Biochemist: A tryptophan sits just past an acidic helix in this site on the DUF982 domain-containing protein from Mesorhizobium. Our binder is a nanobody, numbered sequentially rather than by an antibody scheme.

Target: MSVRTFESPVFVRASEDLILEIACLEDAFDFLDEWPKHQRGIVYETAKRACHRAFDGLIPLKVARDAFAGFARSVKILEDVATTMPWITARRSGETGGVAA

Starting nanobody: EVQLVESGGGLVKPGGSLRLSCAASGFLIPQRATAWFRQAPGKEREFVSKIGLLGQLDYADSVKGRFTISRDNAKNSLYLQMNSLRAEDTAVYYCARIYHSSPPDEGIWGQGTLVTVSS

Here is the predicted structure of the unmutated complex.
Amino acid sequence: MSVRTFESPVFVRASEDLILEIACLEDAFDFLDEWPKHQRGIVYETAKRACHRAFDGLIPLKVARDAFAGFARSVKILEDVATTMPWITARRSGETGGVAA
Amino acid sequence: EVQLVESGGGLVKPGGSLRLSCAASGFLIPQRATAWFRQAPGKEREFVSKIGLLGQLDYADSVKGRFTISRDNAKNSLYLQMNSLRAEDTAVYYCARIYHSSPPDEGIWGQGTLVTVSS
């Protein structure tokens, strides 16, 4: 399957030492599938549905990306890398995905 | 370019141990789910173990308790510690980057490393 790339990635904190770059629909699916089941509330389910609808071509990728970012914000793992760590976005142009925190 | 390179295979007697390594380039190991698969002669490739991007571990029933998957983020490497090896563990072992949402054959695969368990 082709990778469905977001216009801009969503950065989430996975641990004290790791920020993950969620750059495509497949990355979002992997993250959501690993999220603890007892922490899956309505915002999680909304993001999961949006990602599935985008995968099926029913809504734009940006809508799914924003729904995933909303989930990340609701569970307090969203990183605003462009504002708080601008050197990461400037430095990562053309490099590997993801950074250590 | 994205590459995975396995090493550490060899000949070992039953009951022995081996540690397989998989060095990744072109992506960071903790950024993607990564896994070990194996293929014995004349058989289909089968799942062995995986470690997810959030650290979730999964093992095939046939290796649970004997094999341990791990990663070293500083070395950007994935490992498989294989203990109590049996003849049926003889196979080519592959390191792979996979997505949970996609079939494994759509992932990125290494060239494989041969493990032979024999007297």

Structural biologist: All structures and outcomes here are computed, and none comes from an assay. Each trial mutates the best nanobody so far, the baseline, and is compared with it.

Biochemist: What does Q31N+G55R do?

Structural biologist: Predicted affinity falls. In CDR1, Q31 hydrogen-bonds to the backbone of target I19 and E21, while G55 in CDR2 grazes target E34. The variant has no reliable pose. Asparagine may be too short, or arginine too bulky.

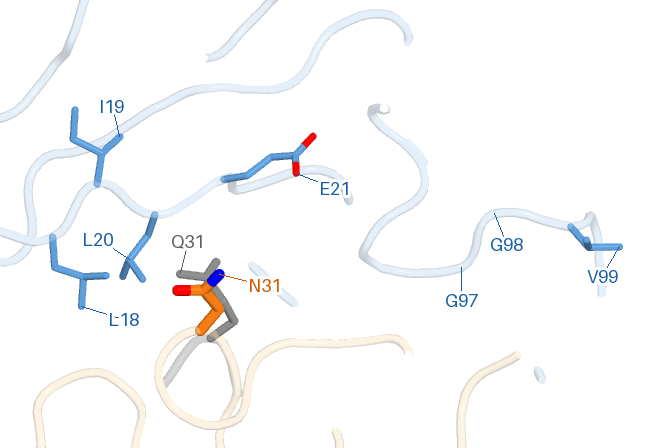
Q31N near target I19, L20 and E21, with the old side chain gray, the new orange and target residues blue. The close-ups each come from a single predicted structure, whose polar contacts are dashed; the discussion ignores those that don't recur across predictions.

Biochemist: And S101H, in CDR3?

Structural biologist: It scores level with the baseline, so serine stays. Histidine keeps the contact with target F29 and adds a hydrogen bond to target D33, and binder L54 reaches target A14, all without evident benefit.

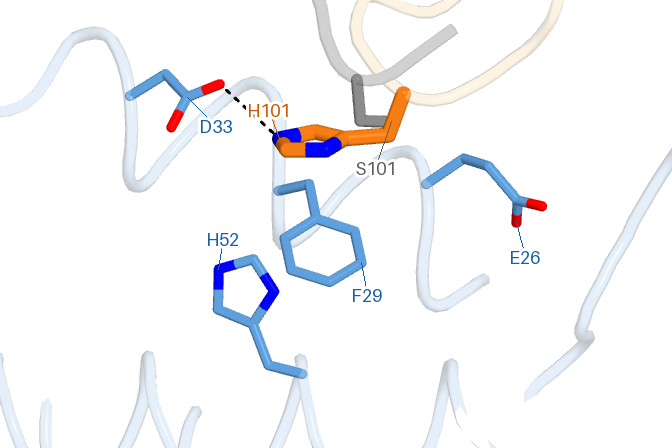
S101H beside target F29 and D33.

Biochemist: What about G52N, in CDR2?

Structural biologist: The modelled interface deteriorates. Glycine only brushes target E34, and with asparagine the placement becomes uncertain. There may be little room for a side chain.

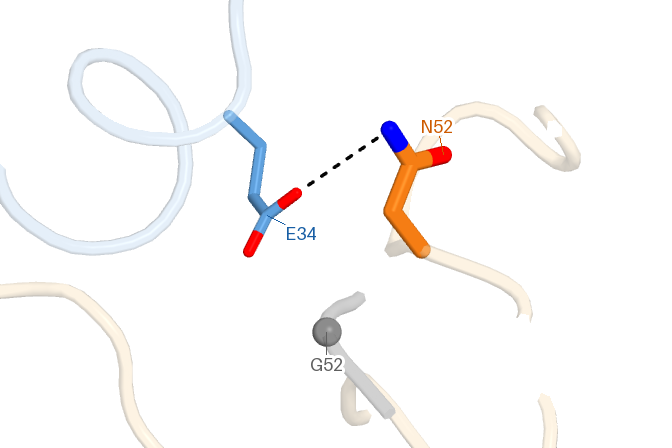
G52N beside target E34.

Biochemist: Next door, L53I?

Structural biologist: Predicted affinity is essentially unchanged, and leucine stays. Both isomers rest against target D30 and F31 and make a backbone hydrogen bond to target E34. Isoleucine also meets target L20.

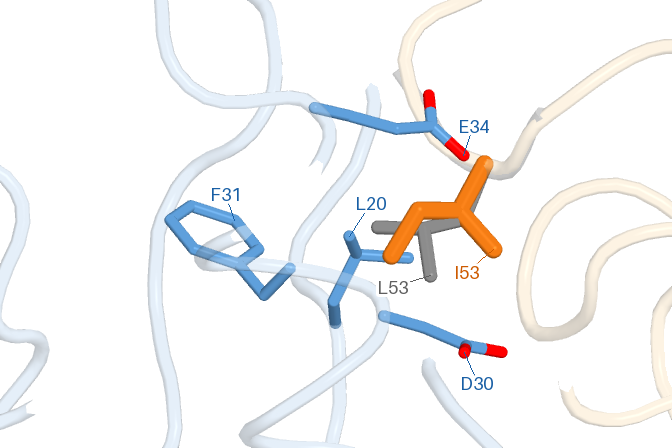
L53I among target L20, D30, F31 and E34.

Biochemist: How does R32N+A33Y fare in CDR1?

Structural biologist: It scores below the baseline. R32 forms a salt bridge with target D27, and A33 skims target D30. The variant's contacts are unresolved, and either mutation could be responsible.

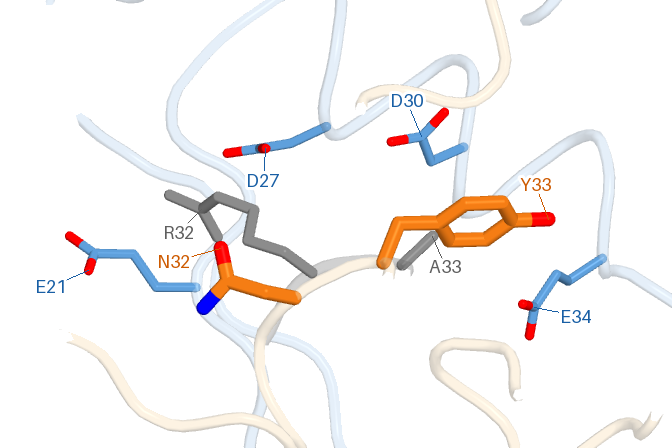
R32N+A33Y near target D27 and D30.

Biochemist: And R32L+L53N+H100N+S101R, across all three loops?

Structural biologist: Predicted affinity falls sharply. This removes the salt bridge and the leucine against target F31, and alters the residues meeting target D30 and F29. No dependable pose emerges, and the blame cannot be divided.

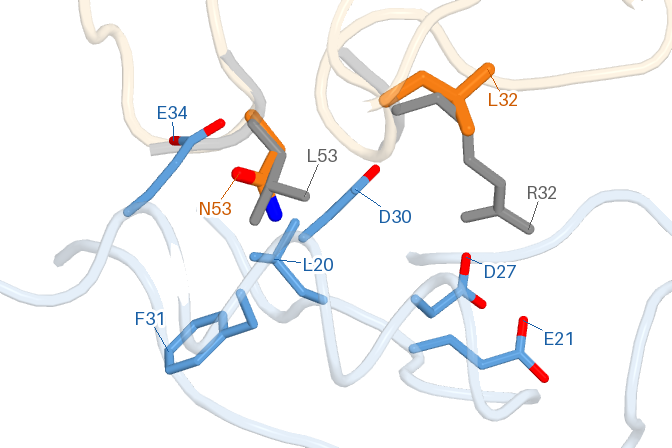
R32L+L53N overlaid on the earlier design's pose, near target D27, D30 and F31.

Biochemist: What happens with R32P+L54W?

Structural biologist: The modelled interface deteriorates, leaving no clear pose. Besides R32's salt bridge, this removes a CDR2 leucine nestled against target F31, E34 and W35. Proline might distort CDR1, or tryptophan might crowd that patch.

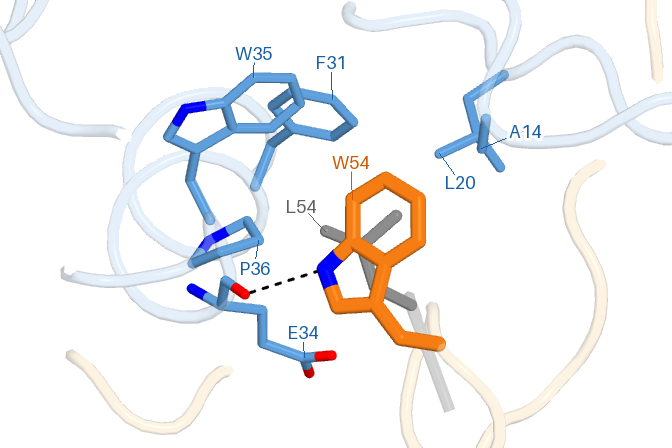
L54W near target F31, E34 and W35.

Biochemist: Y99Q+S102G, in CDR3?

Structural biologist: That pair scores below the baseline. Y99 lies along target E26, D27 and D30, and S102 just reaches target E26. The variant cannot be placed reliably, perhaps because it loses the ring's surface or glycine loosens the loop.

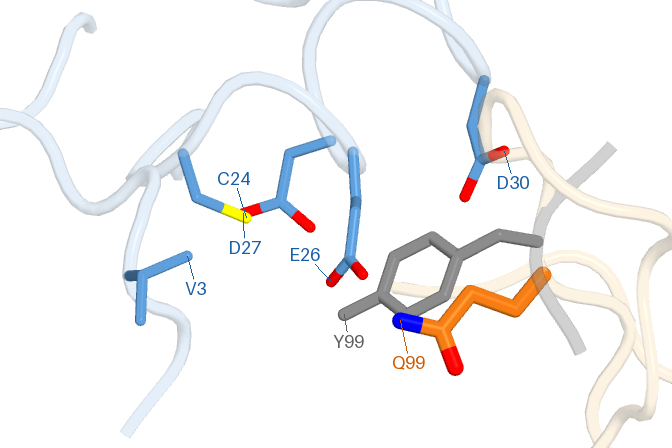
Y99Q near target E26, D27 and D30.

Biochemist: What of F27G+P30I+S102A+E106D?

Structural biologist: Predicted affinity falls. Binder P30 rests on target L18 and binder E106 on target M1, while the other two make only glancing contact. With the new pose uncertain, the contacts single out no cause.

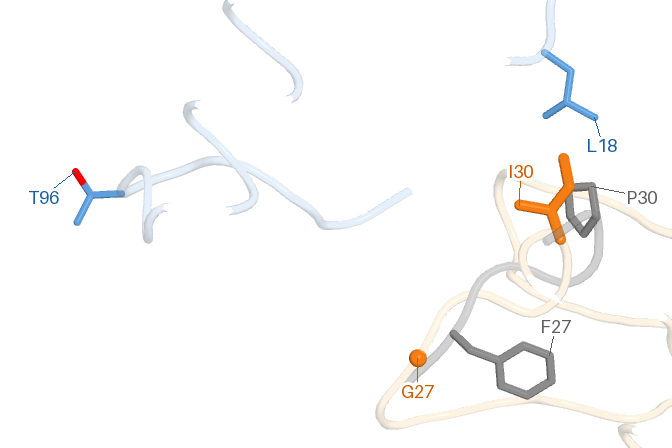
F27G+P30I near target L18 and T96.

Biochemist: And Q31Y+A33H?

Structural biologist: The modelled interface deteriorates, with no settled pose. Rings replace both the glutamine that bonds to the target's strand and the small alanine near target D30. Lost hydrogen bonds or crowding could explain it.

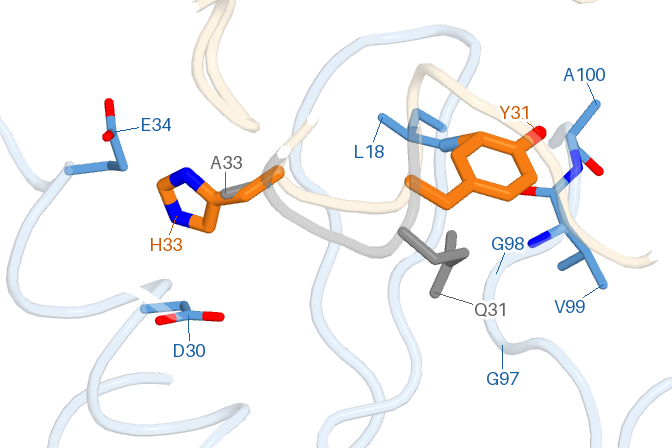
Q31Y+A33H near target L18, D30 and E34.

Biochemist: What does E106N do alone?

Structural biologist: It scores below the baseline. Glutamate lies against target M1, whereas the asparagine variant has no trustworthy placement. Length or charge may matter here.

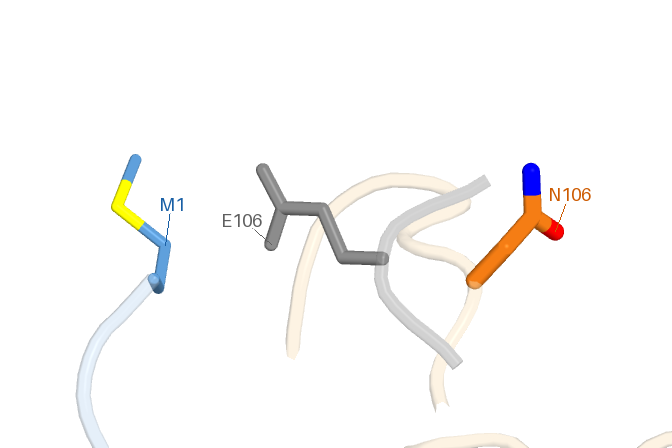
E106N overlaid on the earlier design's pose, beside target M1.

Biochemist: How about L53F?

Structural biologist: Predicted affinity falls, and the pose becomes doubtful. Phenylalanine is still hydrophobic, but its rigid ring may not fit where leucine meets target D30 and F31.

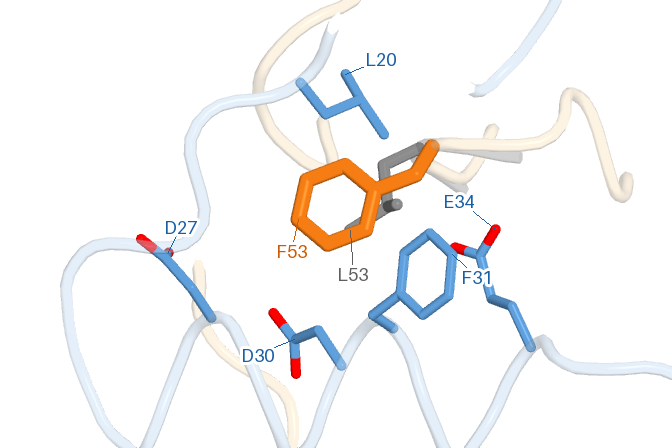
L53F among target L20, D30 and F31.

Biochemist: And L53N by itself?

Structural biologist: The modelled interface deteriorates here too, without a convincing pose. Asparagine resembles leucine in shape but is polar. Given the isoleucine and phenylalanine trials, the surface around target F31 seems to prefer a medium-sized aliphatic group.

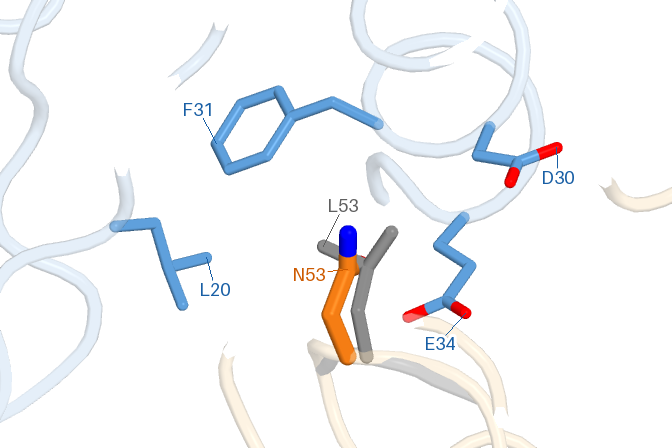
L53N among target L20, D30 and F31.

Biochemist: What about L28Y+Q31Y, in CDR1?

Structural biologist: It scores below the baseline, and its contacts are uncertain. L28 only skims target G97, G98 and V99. Each trial replacing Q31 loses ground, which suggests its hydrogen bonds matter, though none changes it alone.

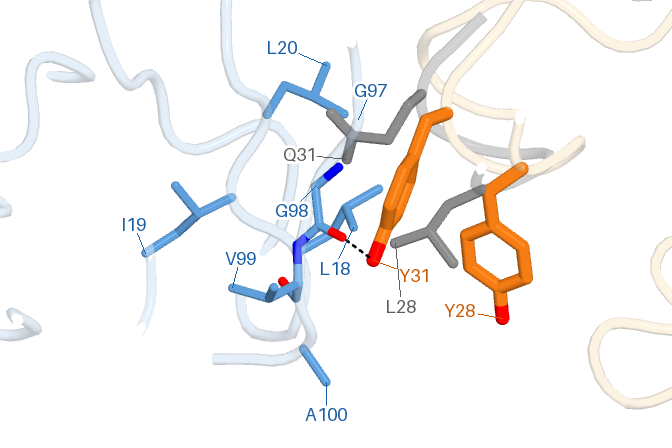
L28Y+Q31Y near target I19, G97, G98 and V99.

Biochemist: And R32Y?

Structural biologist: Predicted affinity rises sharply, making this the new baseline. The salt bridge to target D27 gives way to a faint touch, and binder S101 loses contact with target F29, so the contacts don't explain the gain. Tyrosine might support the loop's shape. Earlier replacements of R32 all come with other mutations, so they cannot show whether simply removing arginine helps.

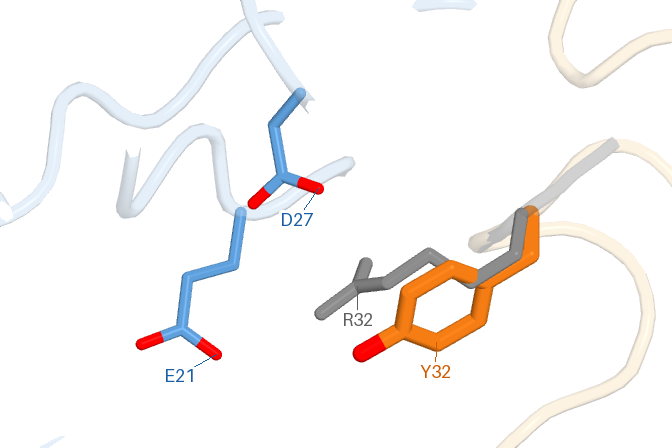
R32Y near target E21 and D27.

Biochemist: On that background, L54Y?

Structural biologist: The modelled interface deteriorates badly. Leucine fits against target F31, E34 and W35, with its backbone bonded to that glutamate, while tyrosine leaves no credible pose. A large aromatic may overfill the spot, consistent with the trial containing L54W.

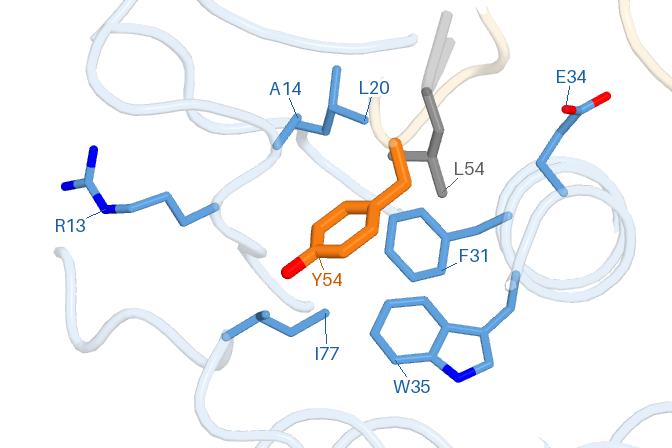
L54Y near target A14, F31, E34 and W35.

Biochemist: What does G26R+Q56I do?

Structural biologist: It scores above the baseline, and both mutations carry forward. In CDR1, arginine brushes target T96, where glycine has no steady partner. In CDR2, isoleucine lies against target E34 as glutamine does, and may better suit that glutamate's nonpolar stem. Neither mutation is tested alone.

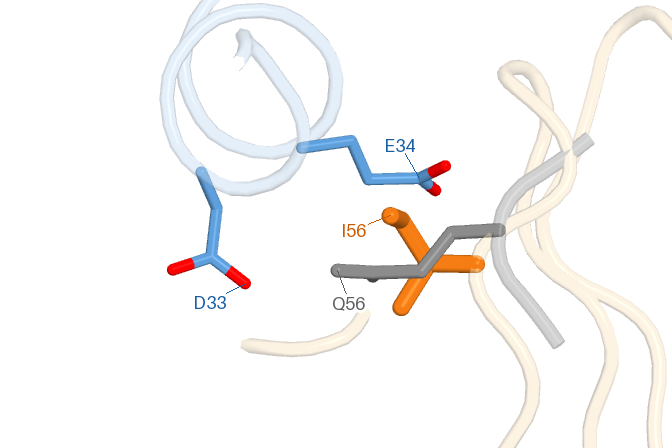
Q56I beside target D33 and E34.

Biochemist: And R26G+A33L+H100V+S102L?

Structural biologist: The modelled interface improves, and this becomes the baseline. Position 26 returns to glycine, giving up its touch on target T96. L33 now presses on target D30, and L102 on target M1 and E26, where the smaller residues hardly make contact. V100 loses histidine's packing and hydrogen bond with target E34, but keeps the backbone bond to target D30 and covers target F29, D30 and D33.

Elsewhere, binder Q31 gains a bond to target I19, binder G55 gains one to target E34, and binder L54 meets target A14, while CDR1 loses packing against target G97 to V99. Closer nonpolar packing along the helix is a plausible reason, but no single mutation can take the credit.

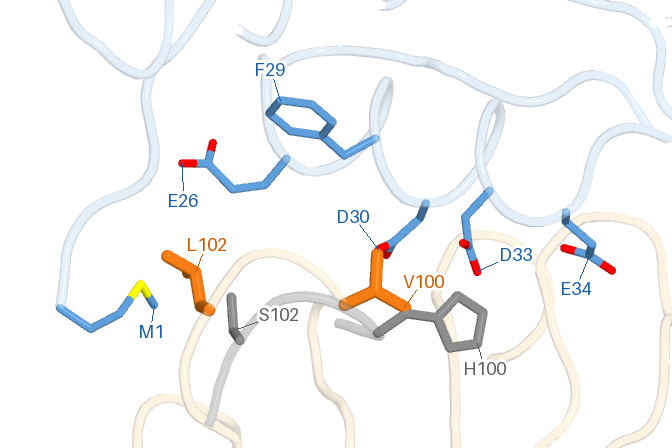
H100V+S102L near target M1, E26, F29, D30 and D33.

Biochemist: What about P30A?

Structural biologist: Predicted affinity holds about steady, so proline stays. Alanine also rests on target L18, suggesting the ring is dispensable, although binder L102 loses contact with target M1.

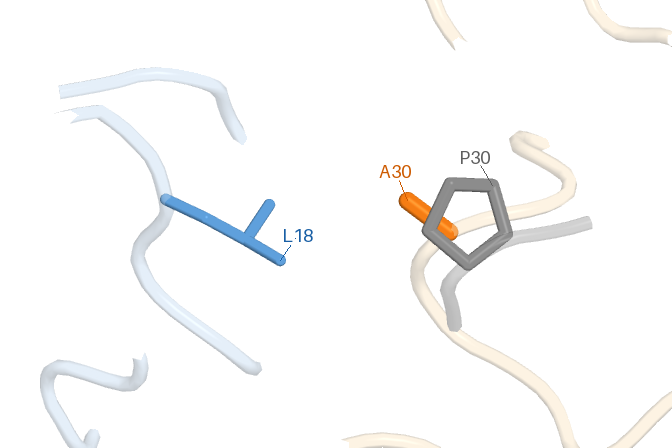
P30A beside target L18.

Biochemist: Which design comes out best overall?

Structural biologist: The one carrying R32Y+A33L+Q56I+H100V+S102L. It scores far above the start, and its interface is predicted with confidence.

Its sequence: EVQLVESGGGLVKPGGSLRLSCAASGFLIPQYLTAWFRQAPGKEREFVSKIGLLGILDYADSVKGRFTISRDNAKNSLYLQMNSLRAEDTAVYYCARIYVSLPPDEGIWGQGTLVTVSS

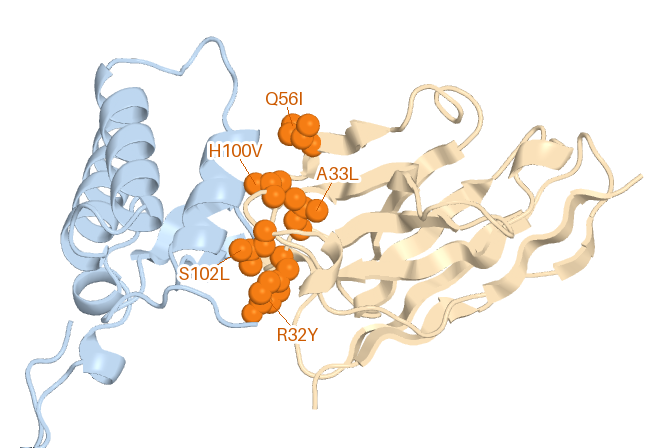
The whole final complex, with the target pale blue, the binder pale orange and side chains that differ from the start as orange spheres.

Biochemist: So what does this target want from a binder?

Structural biologist: The predictions favor nonpolar side chains and backbone hydrogen bonds along the helix, despite its acidity. In CDR2, they favor leucine or isoleucine at 53, against target L20 and F31, and leucine at 54, against target A14, F31 and W35. The backbone of binder residues 53 to 56 bonds to target E34.

In CDR1, tyrosine at 32 is the clearest single gain, and Q31 bonds to the target's strand. Binder L33, I56, V100 and L102 cover the helix, though their support comes only from combined mutations. Binder Y99 against target V3 and E26, and binder E106 against target M1, also look worth keeping.

The predictions disfavor asparagine at binder positions 52, 53 and 106, and aromatic rings at 53 or 54. They also caution against judging by polar contacts alone: the extra hydrogen bond from S101H brings no gain, and tyrosine at 32 scores far above the arginine that makes a salt bridge.